Designing a minibinder against an archaeal Roadblock/LC7 domain protein

The target, a Roadblock/LC7 domain protein from Archaea: MPEVKERIELVLDDLRKTGDIEASAVVRRDGLMISSDLPARVESRTVAAMAAALVGTAETTSSELKRGAFQEVVVDSEKGKIVAIGAGKMALLVSLMRPEGNLGFVLLSMERAAKSIESILGEG

The starting design, a minibinder of 74 residues: DDDDDVKLYLVDFEAEVKSEKTGKTITYTGSRVTLTDKDVDLDGTEYNFNARFYSPSTGDTYYVDLTLTFTRIQ

Structure prediction before any mutation:
């Protein structure tokens, strides 16, 4: 049976091949990296910690404001968008979207990937 | 081996949250705990970014100006 990490890496590779996603990672909600497809110049473990803090803050804020659950967090930057969604109870899927990418298509692709990742992580 | 593989941080945050529908702004502060790999050091770092999230239950988008400050506690 392939390692969980290797199976997730295939999912991330498929995401990158869609063309609108430059890089992606699967991180634990507590800040530790599970798997990544990030450029070598990026410190992936720093990205994991920041993504978990960002999404966790958004979740806490939404809950404290009694606005309910949310589906995605989008961070706008000069070099594109960082998009994060849940991948089950333990993990997040985080992607760097190219500036010219289509957010709707990216979200659909990420939702499919997140369901696959959740299934892989749940096969314990 | 197990406990030595991570660092523990208190992450203080300040969030200015604006509703797209109503335009109302609320400032919210708090903290949470985050881990890093032992080879990463975020102690004393501060990050600011703009985020948004959508709530299906309200049908609204919230724009959030976030400041995160990492303080190592373990």
């Amino acid at each position: 049976m392939p390692e969980v990490k290797e199976r997730i890496e295939l999912v991330l590779d498929d995401l990158r091949k869609t063309g609108d996603i430059e890089a992606s990672a699967v991180v634990r909600r507590d800040g530790l990296m599970i798997s990544s497809d990030l450029p070598a110049r990026v410190e992936s473990r720093t990205v994991a910690a920041m993504a978990a803090a960002l999404v966790g803050t958004a979740e806490t804020t939404s809950s404290e404001l009694k606005r309910g659950a949310f589906q995605e967090v989008v961070v706008d930057s000069e070099k594109g968008k960082i998009v994060a969604i849940g991948a089950g109870k333990m993990a997040l899927l985080v992607s760097l979207m190219r500036p010219e990418g289509n957010l709707g298509f990216v979200l659909l692709s990420m939702e499919r990937a997140a369901k696959s990742i959740e299934s892989i992580l749940g096969e314990g | 081996d197990d406990d030595d593989d991570v660092k523990l941080y208190l992450v203080d945050f300040e969030a200015e949250v604006k509703s797209e529908k109503t335009g109302k702004t609320i400032t919210y502060t708090g903290s949470r705990v985050t881990l890093t790999d032992k080879d990463v050091d975020l102690d004393g770092t501060e990050y600011n970014f703009n985020a948004r999230f959508y709530s299906p239950s309200t049908g609204d988008t919230y724009y959030v100006d976030l400041t995160l400050t990492f303080t190592r506690i373990q």

The site on the target has a helical face, running roughly from R45 to L65, beside a strand from Q71 to D76. A loop from R67 to F70 links the two, and another loop contributes D30, G31 and L32. Every structure and every verdict on binding here comes from computation, not measurement.

Trial 1. With A15Q and T34Y, in the binder's first and second strands, predicted binding weakens. Neither the starting design nor this variant can be placed reliably on the target, so contacts cannot explain the difference. The starting design remains the best design so far.

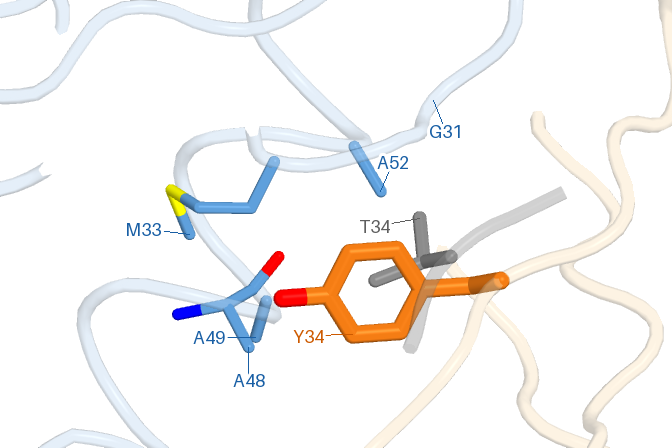
T34Y near target G31, M33, A49 and A52, with the old binder laid onto the new pose, the old side chain gray, the new one orange and target residues blue. The close-ups each come from a single predicted structure, whose polar contacts are dashed; the text counts only contacts that most of the models share.

Trial 2. There is reason to expect that Y54R, in the binder's third strand, makes binding stronger. The binder now takes a well-defined position, with R54 forming a salt bridge and a backbone-to-backbone hydrogen bond with target E72. The charge attraction probably helps align the two strands for pairing. Y54R is carried forward.

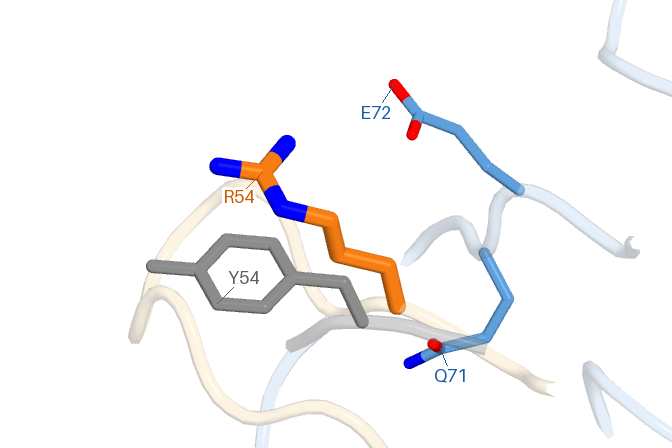
Y54R beside target Q71 and E72.

Trial 3. The prediction is that R54D weakens binding. Arginine's salt bridge to target E72 is given up, and the binder's placement becomes uncertain again. Aspartate would put a negative charge near that glutamate, so repulsion is a likely cause. R54 stays.

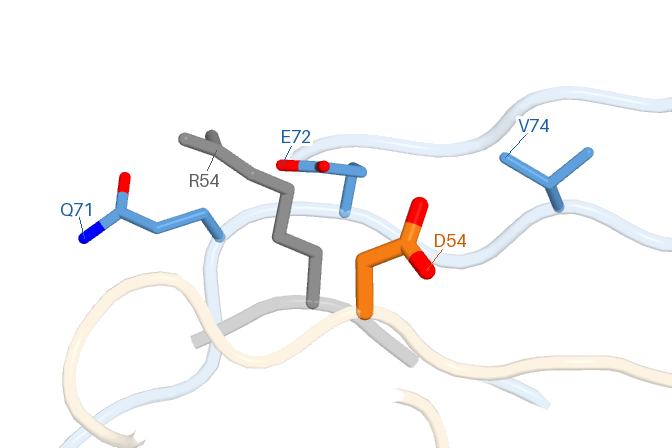
R54D with target Q71, E72 and V74.

Trial 4. Computationally, the binder carrying F13T and A15Q binds far less favorably than the best design so far. Before these first-strand replacements, F13 rests on T57 and T60 of the target helix, while A15 only grazes target T61. Afterward, no dependable pose emerges. Losing the broad aromatic ring may be the cause, though A15Q has now appeared in two unfavorable pairs and could share the blame. Both are dropped.

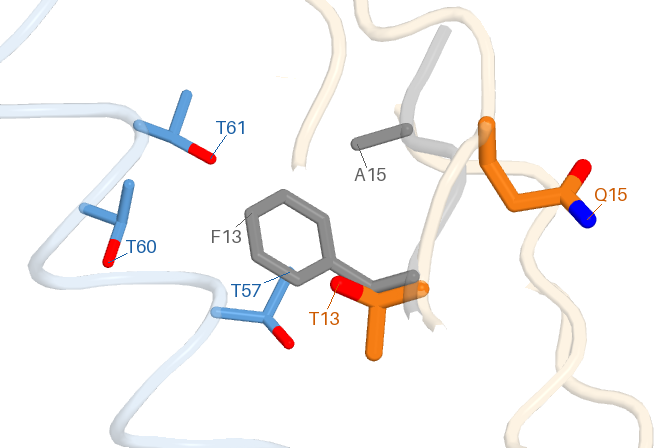
F13T and A15Q with target T57, T60 and T61.

Trial 5. With F53I, in the third strand, modelled binding weakens. F53 lies against target A58 and V73, spanning helix and strand, whereas the isoleucine variant has no settled position. Isoleucine is also hydrophobic, but its shorter, branched side chain probably cannot fill the same space. F53 stays.

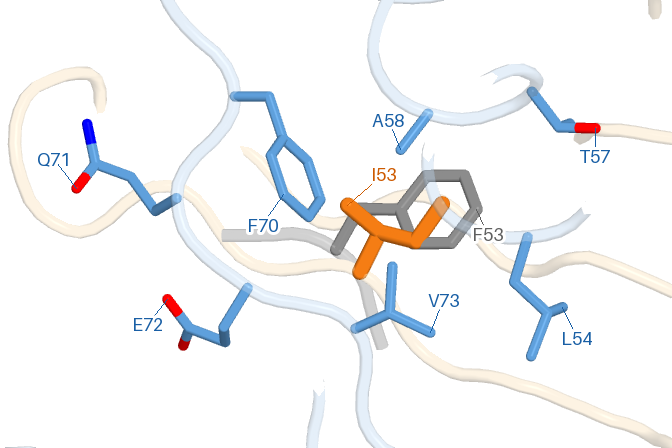
F53I among target L54, T57, A58, F70 and V73.

Trial 6. T58W, in a binder loop, is expected to make binding neither stronger nor weaker. Threonine touches only target R67. Tryptophan spreads over target S62, R67, A69 and F70, with hydrogen bonds to R67 and G68. Contacts also appear elsewhere, though binder F49 loses touch with target L54. Added contacts evidently do not guarantee a better prediction, and the replacement is not kept.

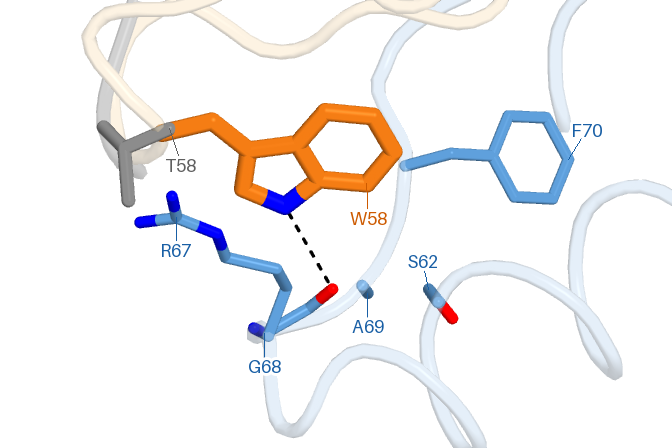
T58W beside target S62 and the loop from R67 to F70.

Trial 7. The prediction is that R52S and S55N, both in the third strand, together strengthen binding. R52 forms a salt bridge with target D76 but also sits near the like charge of target K81. Serine gives up both, along with packing against target V74, while keeping the backbone hydrogen bond to V74. Where S55 only brushes the target loop, asparagine hydrogen-bonds to the backbone of target A69 and leans on target F70. Binder R54 also gains a backbone hydrogen bond with target Q71. Relief of repulsion and a closer fit to the loop may both help, but their shares cannot be separated. Both replacements are carried forward.

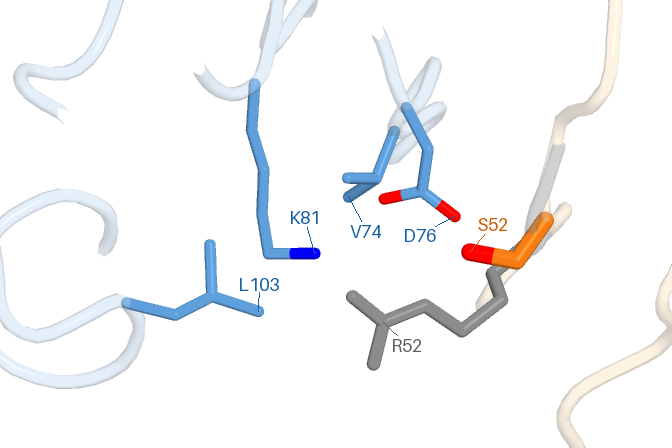
R52S with target V74, D76, K81 and L103.

Trial 8. Computationally, the binder carrying Y28H, in the second strand, binds less favorably than the best design so far. Tyrosine lies on target T61 and E64, while histidine meets target T57 and T60 and hydrogen-bonds to T61. The whole pose shifts: binder F13 moves from target T57 and T60 to A53, and binder V6 leaves target L32. The new hydrogen bond apparently does not repay the disturbed packing, so Y28 stays.

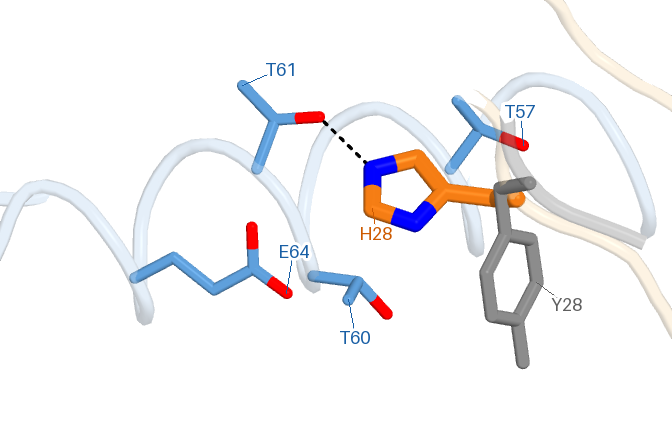
Y28H with target T57, T60, T61 and E64, the old binder laid onto the new pose.

Trial 9. With A51P and R54Y, predicted binding weakens sharply. Position 51 trades its contact with target V75 for one with target L54, and neighboring binder N50 loses its backbone hydrogen bond to target D76. Tyrosine still touches target E72, but the salt bridge and the backbone bonds to target Q71 and E72 are gone. Proline lacks an amide hydrogen and fits strands poorly, so either replacement could undermine the pairing. Neither is kept.

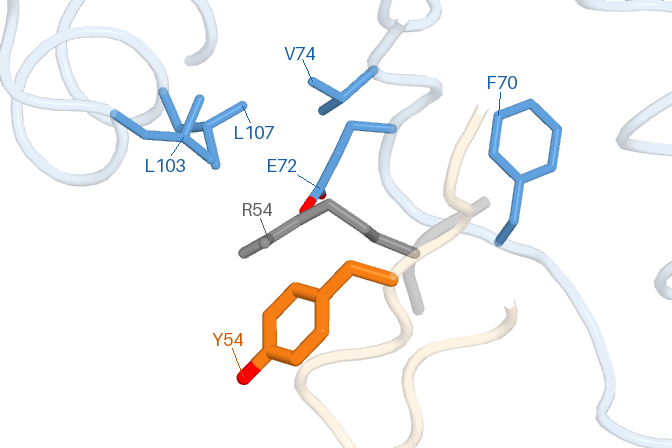
R54Y with target F70, E72, V74, L103 and L107.

Trial 10. There is reason to expect that V40I, in a binder loop, makes binding stronger. Valine contacts target R45, and isoleucine, one carbon larger, also reaches target E43. Elsewhere, binder D60 comes to rest against target F70. The extra reach plausibly improves the fit at this end of the helix. V40I is carried forward.

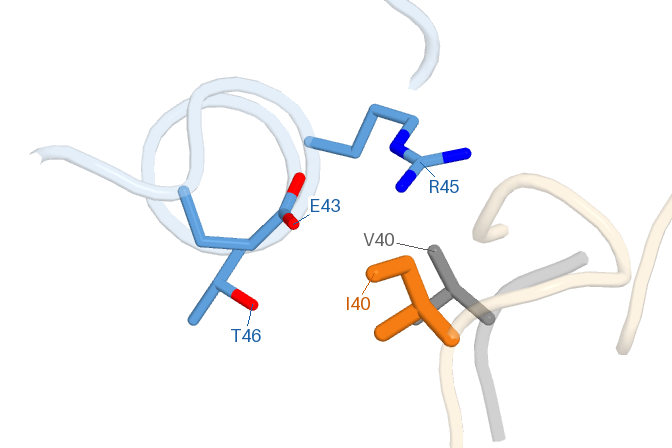
V40I beside target E43, R45 and T46.

Trial 11. The prediction is that F53R greatly weakens binding. By now F53 nestles among target T57, A58, T61, F70 and V73, and with arginine there the binder cannot be placed with confidence. Burying a charge in this largely nonpolar pocket is probably costly. Together with F53I, this suggests that both shape and hydrophobicity matter. F53 stays.

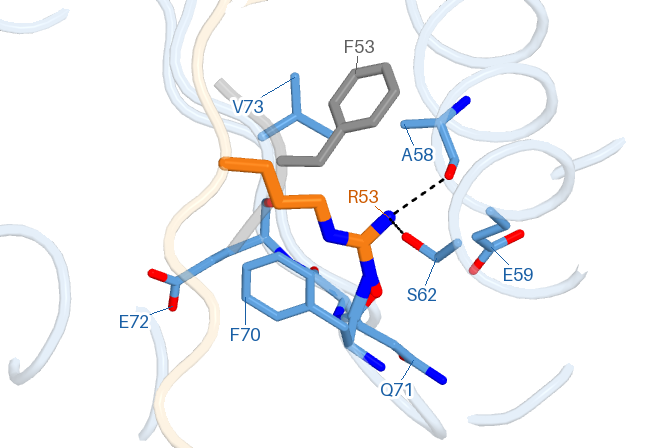
F53R among target A58, E59, S62, F70 and V73.

Trial 12. Computationally, the binder carrying T34H and P56E binds much less favorably than the best design so far. T34 touches target A49, and P56, in the loop after the third strand, touches target E72. The variant has no reliable pose. Glutamate may repel E72, and histidine may crowd the target helix, but neither is tested alone. Both are dropped.

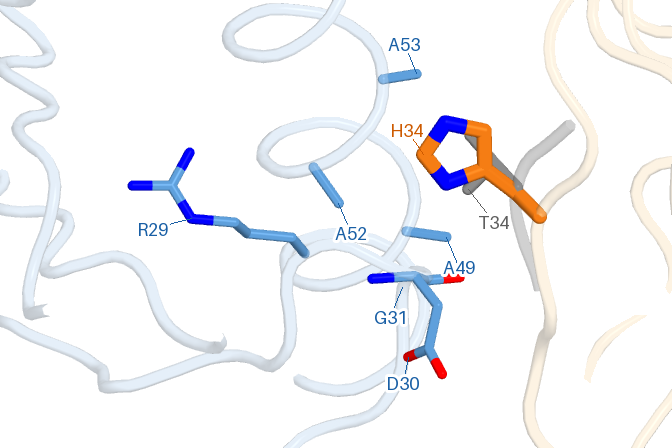
T34H near target D30, G31, A49, A52 and A53.

Trial 13. With N55M, modelled binding weakens greatly. Asparagine fits against target A69 and F70 and hydrogen-bonds to the A69 backbone, while methionine merely skims target S62, G68 and A69. Binder D60 and Y62 also lose contact with target F70, and binder F53 with target T57. A compact amide seems to suit this loop's exposed backbone better than a long nonpolar chain. N55 stays.

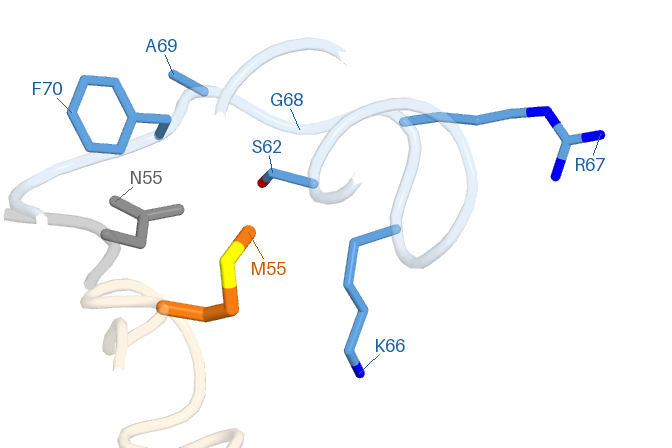
N55M beside target S62 and residues K66 to F70.

Trial 14. R32V, in the second strand, is expected to make binding stronger. Arginine contacts only target G56, whereas valine covers both target A53 and G56. These small residues leave a shallow nonpolar patch on the helix, which probably suits a short hydrophobic side chain. Valine's preference for strands may also help. R32V is carried forward.

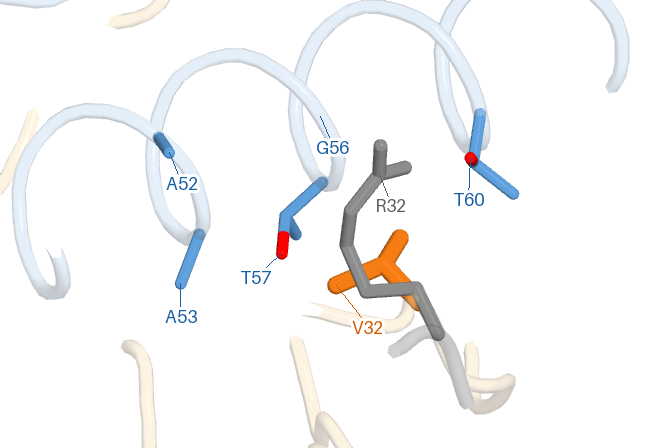
R32V facing target A52, A53, G56, T57 and T60.

Trial 15. The prediction is that T34V leaves binding about unchanged. In the best design so far, T34 hydrogen-bonds to the backbone of target D30. Valine, similar in shape but without the hydroxyl, instead sits against target A52 and A53. The exchange of a polar contact for nonpolar packing appears roughly even, and T34 stays.

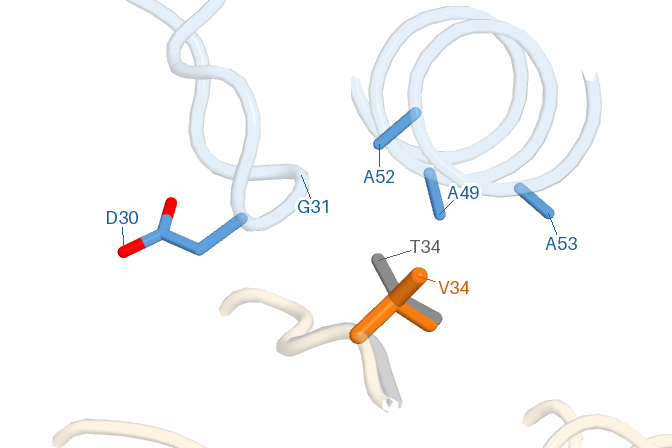
T34V near target D30, G31, A49, A52 and A53.

Trial 16. Computationally, the binder carrying R54E binds far less favorably than the best design so far. R54 supplies backbone hydrogen bonds to target Q71 and E72 and the salt bridge to E72, and the glutamate variant finds no clear position on the target. As with R54D, like charges probably repel, and the longer acidic side chain offers no rescue. R54 stays.

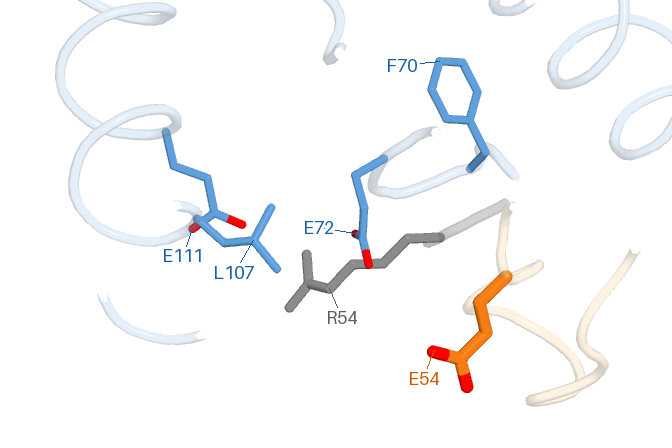
R54E with target F70, E72, L107 and E111.

The best design overall comes from trial 14. It carries R32V, V40I, R52S, Y54R and S55N, has a confidently modelled interface, and is predicted to bind far better than the starting design.

Its sequence is: DDDDDVKLYLVDFEAEVKSEKTGKTITYTGSVVTLTDKDIDLDGTEYNFNASFRNPSTGDTYYVDLTLTFTRIQ

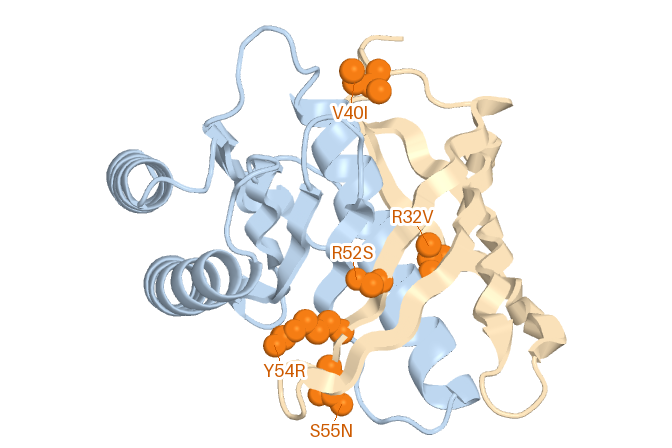
The final complex, with the target pale blue, the binder pale orange and the side chains that differ from the start as orange spheres.

Against this target, the predictions favor a binder that pairs with the target's strand, here through backbone hydrogen bonds from binder N50, S52 and R54 to target D76, V74, E72 and Q71. Along that binder strand, they favor arginine at 54 to complement target E72 and phenylalanine at 53 to fill the pocket between helix and strand. Serine at 52 and asparagine at 55 are favored as a pair. Binder N55 still lies against target A69 and F70 in the final model, although its hydrogen bond no longer appears.

On the helical face, the predictions favor close packing: valine at binder position 32, isoleucine at 40, tyrosine over histidine at 28, and probably phenylalanine at 13. Position 34 accepts threonine or valine. The final model also shows binder D37 and D39 forming salt bridges with target R45, and binder Y47, F49, L68 and F70 covering target M50 and L54, though no trial tests those positions.

The predictions disfavor acidic residues at binder position 54, isoleucine or arginine at 53, and methionine at 55. Proline within the pairing strand, glutamine at 15, a bulky ring at 34 and glutamate at 56 also call for caution, with less certainty because each is only seen alongside another replacement.